A binder for this site has to cover two kinds of surface at once: a greasy helix rich in leucine and other small nonpolar residues, and a helical stretch where exposed hydrocarbon is mixed with lysine, arginine and aspartate. The target is a tetratricopeptide repeat protein from Orientia tsutsugamushi, and the binder is a 91-residue helical minibinder. All structures and binding outcomes here come from a structure prediction model, and nothing has been measured in an assay.

Target sequence: MKFVKYITAVLLLTLLNTAIASKRNNNQHVTSEILMQDKARLAEKHFYVGISFLKLNKYQEAIENFDLAIKYKPNYSEAYINKVICLDSLGQQQAAIENFDLAIKYNPNLAEANYNKGFCLEVN

Starting binder: SEEEEEEEEEEEERLERRVEVLERLDELRDKLSEKYPDAFDLYEQIAEGEEPDEDLPDDVFDETMKLVKDPDMQEYLKLKKELNEINAEAQ

This is the structural model for those sequences.
Amino acid sequence: MKFVKYITAVLLLTLLNTAIASKRNNNQHVTSEILMQDKARLAEKHFYVGISFLKLNKYQEAIENFDLAIKYKPNYSEAYINKVICLDSLGQQQAAIENFDLAIKYNPNLAEANYNKGFCLEVN
Amino acid sequence: SEEEEEEEEEEEERLERRVEVLERLDELRDKLSEKYPDAFDLYEQIAEGEEPDEDLPDDVFDETMKLVKDPDMQEYLKLKKELNEINAEAQ
Repeated sequence: MKFVKYITAVLLLTLLNTAIASKRNNNQHVTSEILMQDKARLAEKHFYVGISFLKLNKYQEAIENFDLAIKYKPNYSEAYINKVICLDSLGQQQAAIENFDLAIKYNPNLAEANYNKGFCLEVN
Repeated sequence: SEEEEEEEEEEEERLERRVEVLERLDELRDKLSEKYPDAFDLYEQIAEGEEPDEDLPDDVFDETMKLVKDPDMQEYLKLKKELNEINAEAQ
């Protein structure tokens, strides 16, 4: 009885697994790494599309793409910094300050480098 | 070119769907592991090509009978199949 239940459970689960896989993938143990890589690729793509819009002075379109980059990589300091530039150009000073604080949070050295280049938000 | 732009758009859509599938698989794994700790652990051992322990917990059979009919498990298997298809297209 116990042996039959054991074999039955193993057989059922084996059949369940074979129905979804024609060939075992050697990288099944790294699905979290694939997820991180996919997110990084999507974040980078949207970041550079955002940069392209920024170069065209299309600030709202740039912000939308920097937001997508941040969606996939929430600690993307470069995306926050470039979003600040766009927000400041649109006169949205409070939002610019909030995004600059996030950029400093995630990479203080990057935010410091941009500050040393003379980047300043107006407080008028 | 127009052909290159279409290929890049298709790859982006493929990546976006893969992210969705992987995130949903993580949610389902957490749910199934909580509902069926012994049966789902056995399933994962089999899926990774490990040999099951000879001394399985007594409840593994009853959990397995419930696991195979659980809608969350059915969705999990469907998404694993979709993931395999997405990965095959990326090559």

At the start, binder helix 1 lies along the target from T31 to H46, while helices 2, 3 and 4 gather around the target's N-terminal helix. Mutations always refer to the binder, and each trial is made from, and compared with, the best design so far.

Trial 1 combines L22Q and F61Y. L22, in helix 1, rests against target T31, I34 and L35, and F61, in helix 3, against target K5 and T8. The pair is predicted to impair binding and is dropped. Y61 keeps the same neighbors, but Q22 retains only L35. A polar amide on a largely nonpolar patch is the likelier culprit, although neither mutation is tested alone.

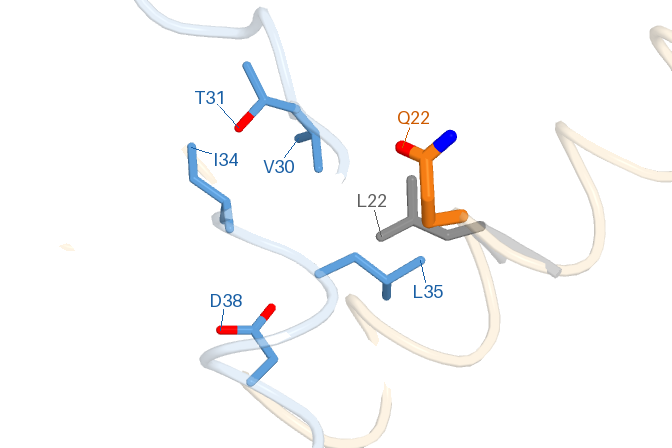
L22Q near target T31, I34 and L35, with the old side chain in gray, the new one in orange and target residues in blue. Only one of the repeated predictions is pictured each time, with dashes for its possible hydrogen bonds; only those that persist from model to model count as bonds in the text.

Trial 2 is D26L, replacing a helix 1 aspartate that only grazes target L35. By the model, this design is more likely to bind, so L26 is carried forward. The leucine settles against target V30 and S32, while binder R18 loses touch with target I34. Probably it extends the nonpolar face of helix 1 over a spot that offers a carboxylate little.

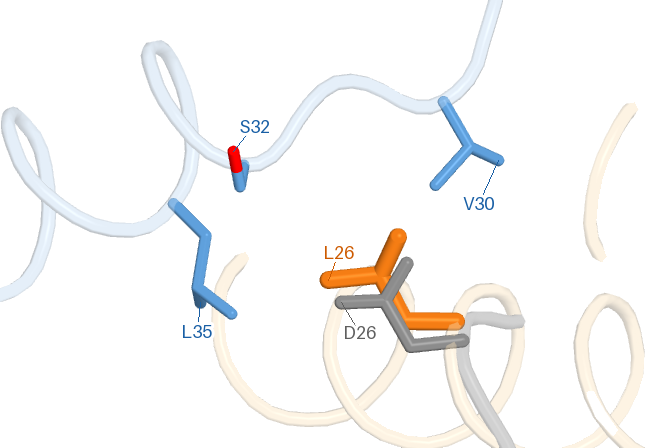
D26L with target V30, S32 and L35.

Trial 3 makes A47V in helix 2, where the alanine brushes target N17 and N27. Predicted binding is essentially unchanged, and A47 stays. The valine sits more fully against N17, and binder R29 gains a hydrogen bond to target Q28, but extra contact in this polar region seems to be worth little.

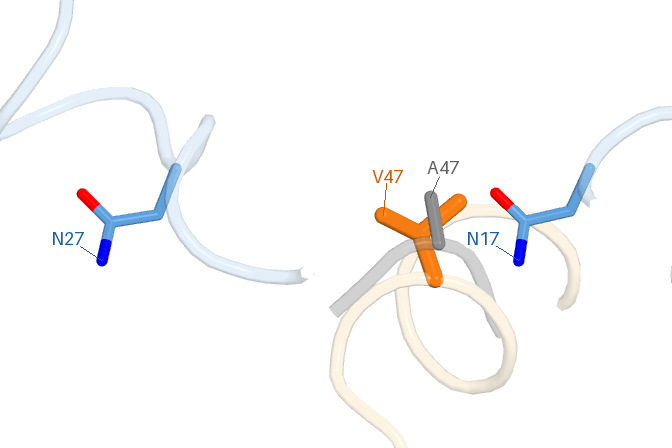
A47V beside target N17 and N27.

Trial 4 is A39K, at a helix 2 alanine in faint contact with target L13. The result is expected to be a weaker binder and is set aside. The lysine finds no lasting partner, and binder K80 leaves target I20, though F61 picks up target L12. A long, charged side chain may be awkward so close to the greasy helix.

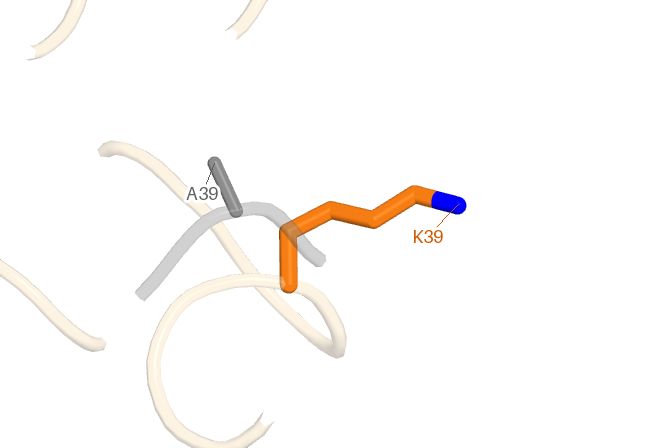
A39K, with the old binder laid onto the new pose and no target residue close enough to draw.

Trial 5 pairs E20V in helix 1 with Y76F in helix 4. Neither original residue has a consistent contact with the target. Together they are predicted to improve binding, and both are kept. The new residues make no consistent contact either, and binder L15 loses a contact with target D38, so the interface does not explain the gain. An effect on the binder's own packing is possible.

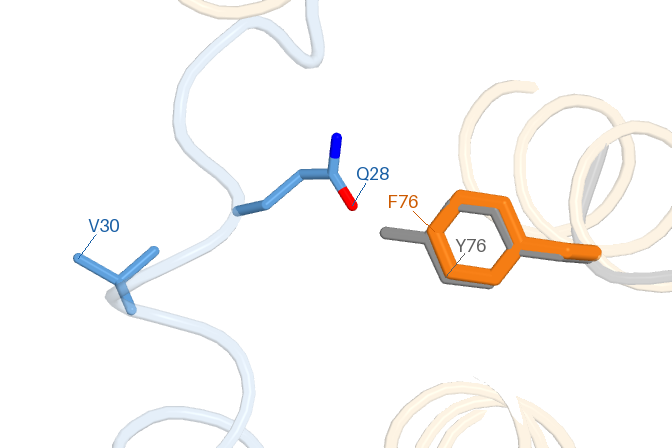
Y76F with target Q28 and V30.

Trial 6 brings E23K and K80M. E23, in helix 1, lies against target L35 and forms a salt bridge with target K39; K80, in helix 4, leans on target I20. The model makes this design less likely to bind, and it is discarded. K23 keeps L35 but loses K39, while M80 touches both I20 and Q28. Turning an attraction into a potential repulsion plausibly outweighs anything the methionine adds.

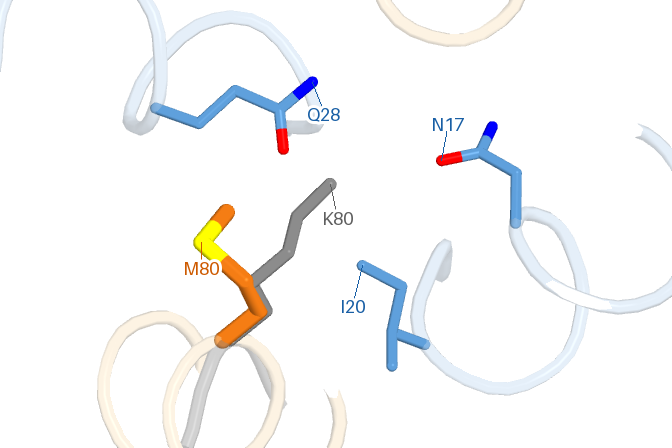
K80M near target N17, I20 and Q28.

Trial 7 is L15F. This helix 1 leucine nestles against target R41 and L42. Predicted binding falls sharply, so the leucine stays. The phenylalanine has the same two neighbors, and binder K81 and N84 even gain contacts with target I20, so the contacts alone do not account for the drop. The rigid, larger ring may fit poorly in a space that suits leucine.

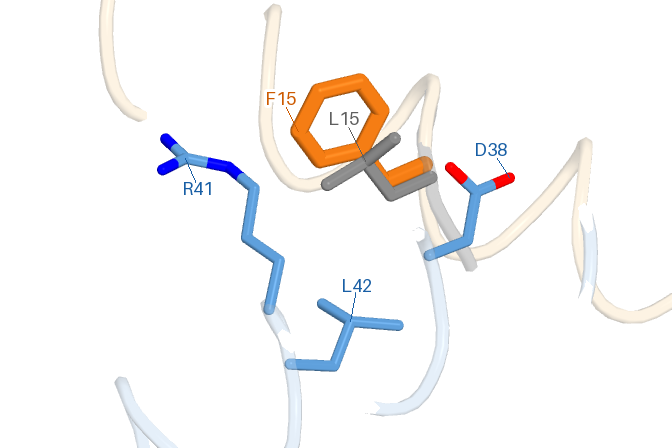
L15F among target D38, R41 and L42.

Trial 8 combines L26D with T64M. L26 now lies against target T31 and S32, and T64, in helix 3, against target A9, L12 and L13. This is expected to be a much weaker binder, and neither mutation is kept. D26 once more just skims L35, M64 gives up L12, and binder D58 loses its salt bridge to target K2. Undoing trial 2 probably explains part of the loss, and the longer methionine may add to it.

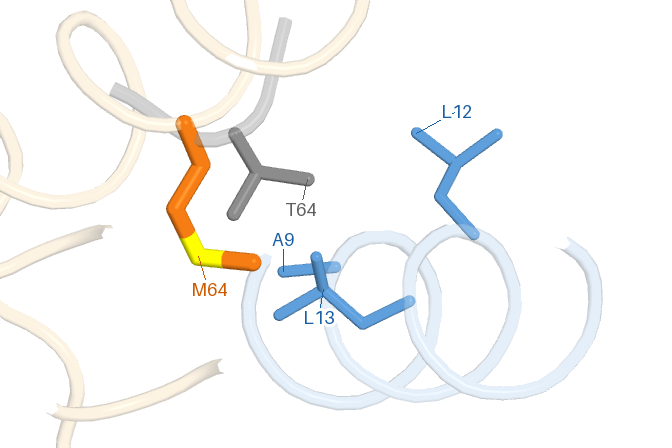
T64M facing target A9, L12 and L13.

Trial 9 puts L15F together with K81S. L15 sits against target R41 and L42, while K81, in helix 4, lightly touches target I20. By the model, the design is far less likely to bind, and it is dropped. F15 holds only R41, S81 is out of contact, and binder N84 reaches target N26. Since L15F alone produces a large predicted loss, the ring is probably the main cause.

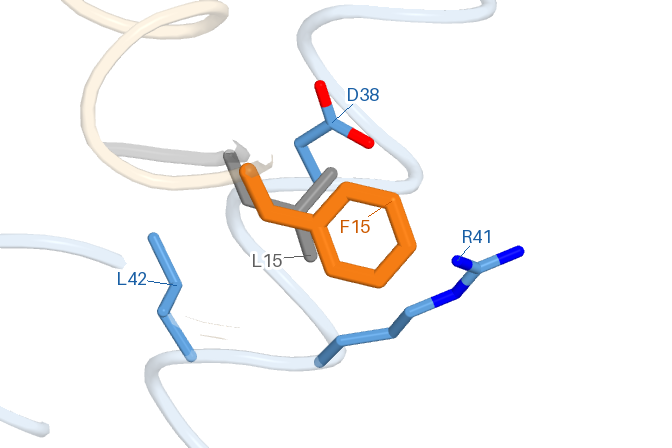
L15F shown with target D38, R41 and L42.

Trial 10 makes E12V and V20E in helix 1. E12 forms a salt bridge with target K45 and a hydrogen bond with target H46, whereas V20 does not engage the target. The combination is predicted to impair binding and is not kept. V12 still touches K45 but makes neither polar bond, and E20 has no partner. Binder E8 takes up a salt bridge with K45, while Y43 loses its hydrogen bond to target N17. Either the lost polar bonds or the reversal at position 20 could be responsible.

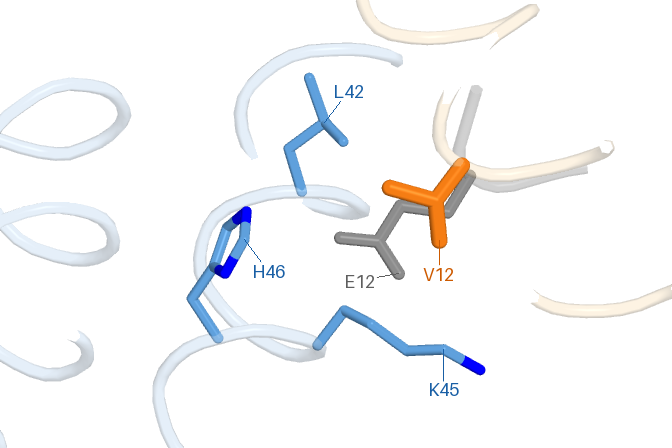
E12V next to target L42, K45 and H46.

Trial 11 is E12P alone, replacing the same glutamate that bonds to target K45 and H46. A weaker binder is expected, and the proline is rejected. P12 touches K45 without bonding to it. Despite some gains further along the binder, E16 loses target L42 and Y43 again loses its hydrogen bond to target N17. Proline offers no polar group and tends to distort a helix, and both may matter.

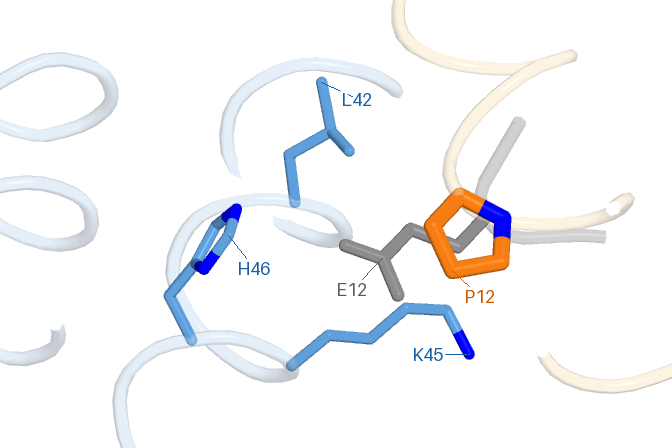
E12P next to target L42, K45 and H46.

Trial 12 pairs E12T with K80N, changing the partner of target K45 and H46 and the lysine resting on target I20. The model finds this design more likely to bind, and both mutations are carried forward. T12 hydrogen bonds to K45, and N80 only skims I20 and N25. Elsewhere, binder D53 gains a backbone hydrogen bond to target Y6, and N84 bonds to target S22. Threonine can bond to lysine where valine and proline cannot, so polarity may matter more than charge here, but the credit cannot be separated from K80N.

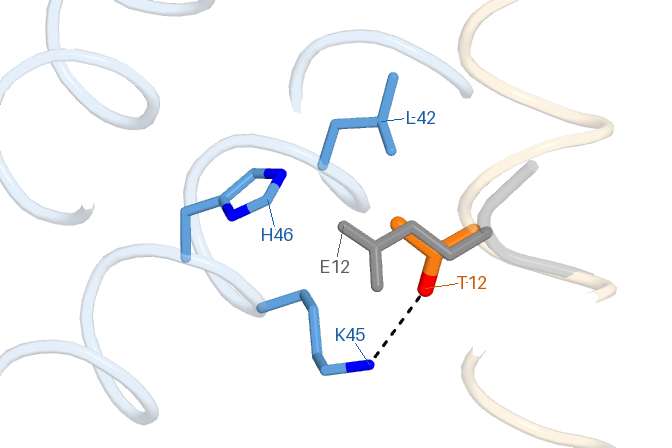
E12T next to target L42, K45 and H46.

Trial 13 is E48N, at a helix 2 glutamate that now lies against target N27. Predicted binding holds about level, and E48 is retained. The asparagine makes only glancing contact with target N25 and N27, and the bond from binder N84 to target S22 disappears. This loop apparently has no particular need for the negative charge.

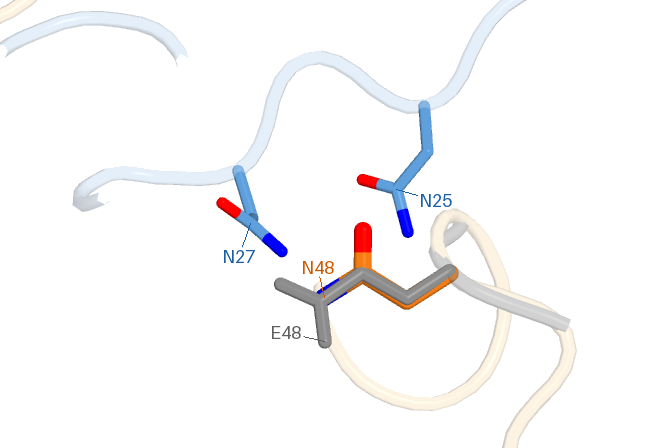
E48N by target N25 and N27.

Trial 14 combines E48N with D53S. E48 touches target N27, and D53, in a binder loop, has the backbone hydrogen bond to target Y6. By the model, the design is about as likely to bind as the best design so far, which stays in place. N48 makes a backbone hydrogen bond with target R24, S53 lets go of the target, and binder N84 leaves target S22. These peripheral bonds look dispensable or interchangeable.

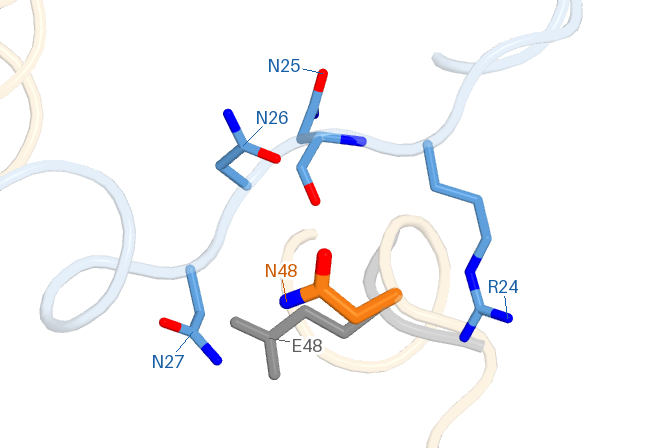
E48N along the target loop from R24 to N27.

Trial 15 makes D62E in helix 3, where the aspartate has no regular target partner. The prediction hardly moves, and the mutation is not adopted. The glutamate has no partner either, as might be expected of a conservative swap outside the interface.

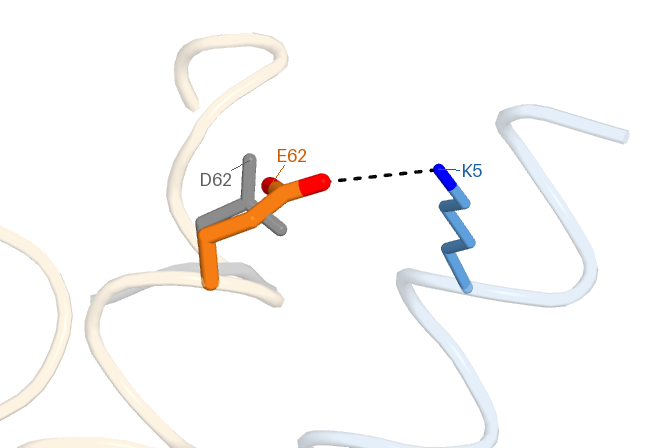
D62E near target K5.

Trial 16 joins D62E to E63Q, both at helix 3 positions that stand clear of the target. The expected binding strength is much the same, so neither is kept. This time E62 forms a salt bridge with target K5, while Q63 stays free and binder N84 loses target S22. An exposed salt bridge competes with water and may add little.

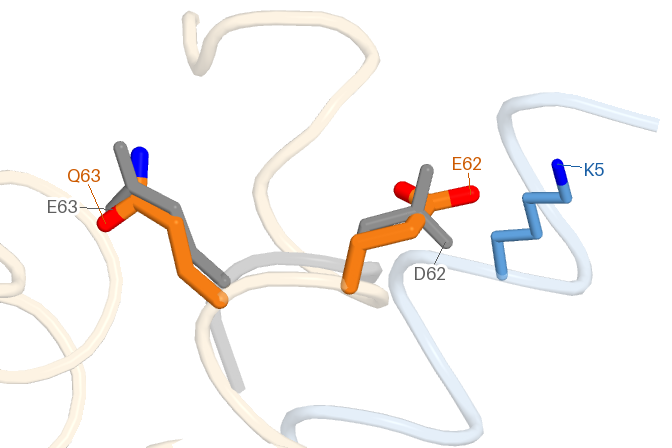
D62E and E63Q near target K5.

Trial 17 combines D62E with Q74K in helix 4; neither starting residue holds onto the target. Again the model sees no real difference, and the best design so far stands. Both new side chains remain unpartnered, and binder T12 loses its hydrogen bond to target K45. That cautions against treating this one bond as the explanation for trial 12.

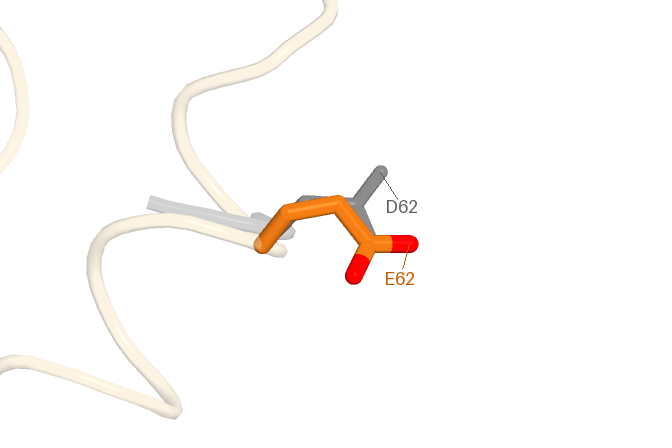
D62E, with no target residue close enough to draw.

Trial 18 makes E16V and E48S. E16, in helix 1, lies against target L42 and hydrogen bonds to target H46, and E48 touches target N27. The pair is predicted to impair binding severely and is discarded. The binder shifts: V16 meets target F53, S48 is out of contact, binder L15 leaves target R41 and L42, and the start of helix 1 moves to target K55 and L56. Because position 48 tolerates asparagine, E16V is the stronger suspect, perhaps removing a polar anchor that holds the helix in register.

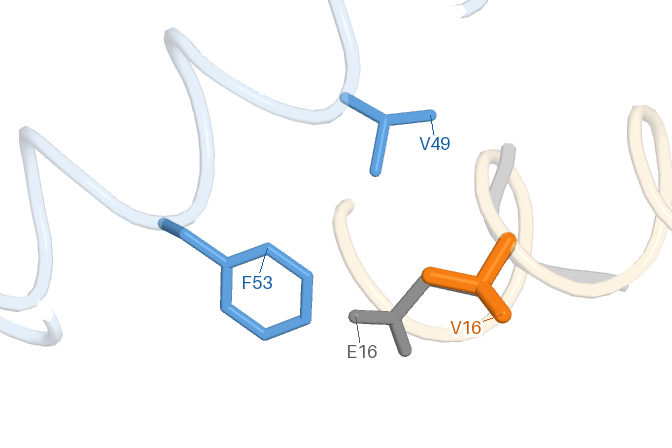
E16V with target V49 and F53, the old binder laid onto the new pose.

Trial 19 pairs L56E with L67I. L56, in a binder loop, rests on target Y6, and L67, in helix 3, grazes target L13. This design is expected to be a weaker binder and is not kept. E56 merely brushes target K5, I67 loses contact, and the pose moves, pulling binder L42 off target V10 and L13 and binder L22 off target T31. Replacing the nonpolar cover of Y6 with a charge is a plausible cause, though it is not isolated.

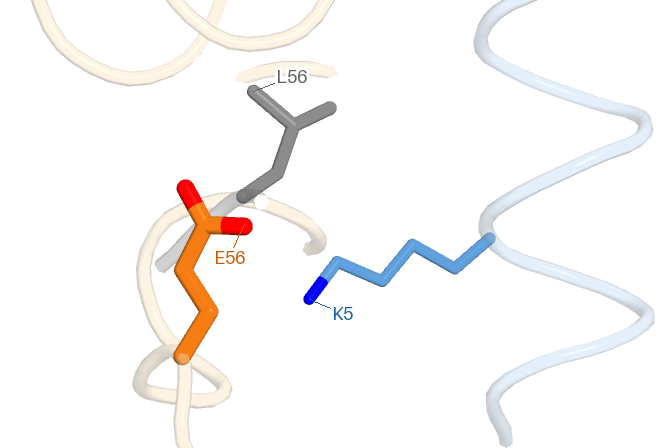
L56E near target K5, the old binder laid onto the new pose.

The best design overall is the one from trial 12, carrying E12T, E20V, D26L, Y76F and K80N. By the model it is far more likely to bind than the starting design, and its interface is predicted with confidence.

Final binder: SEEEEEEEEEETERLERRVVVLERLLELRDKLSEKYPDAFDLYEQIAEGEEPDEDLPDDVFDETMKLVKDPDMQEFLKLNKELNEINAEAQ

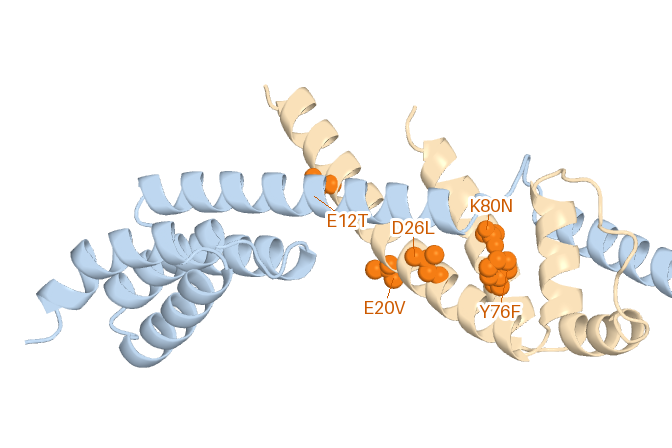
The final complex, with the target in pale blue, the binder in pale orange and side chains that differ from the start as orange spheres.

For this target, the predictions favor an aliphatic stripe on binder helix 1, made of L15, V19, L22 and L26, running from target L42 back to T31. The clearest evidence is for leucine over phenylalanine at 15 and leucine over aspartate at 26. Polar partners flank the stripe: E16 for target H46, E23 for target K39, and a side chain able to hydrogen bond at 12, near target K45. Binder E11 and R18 also pair with target R41 and D38, though neither is tested.

The target's greasy N-terminal helix is covered by binder L42, Y43, I46, L56, F61, T64, V68, M73 and L77, a mostly nonpolar set of which many members are never varied. Alanine is favored over lysine at 39. V20, F76 and N80 come from paired mutations, so their individual worth is unknown, and the swaps tried at 47, 53, 62, 63 and 74, like asparagine at 48, make little predicted difference.

The predictions argue against extra bulk at 15, proline at 12 and charge at 26 or 39. On the weaker evidence of paired mutations, they also discourage polar residues at 22 or 56, a positive charge at 23 and valine at 16.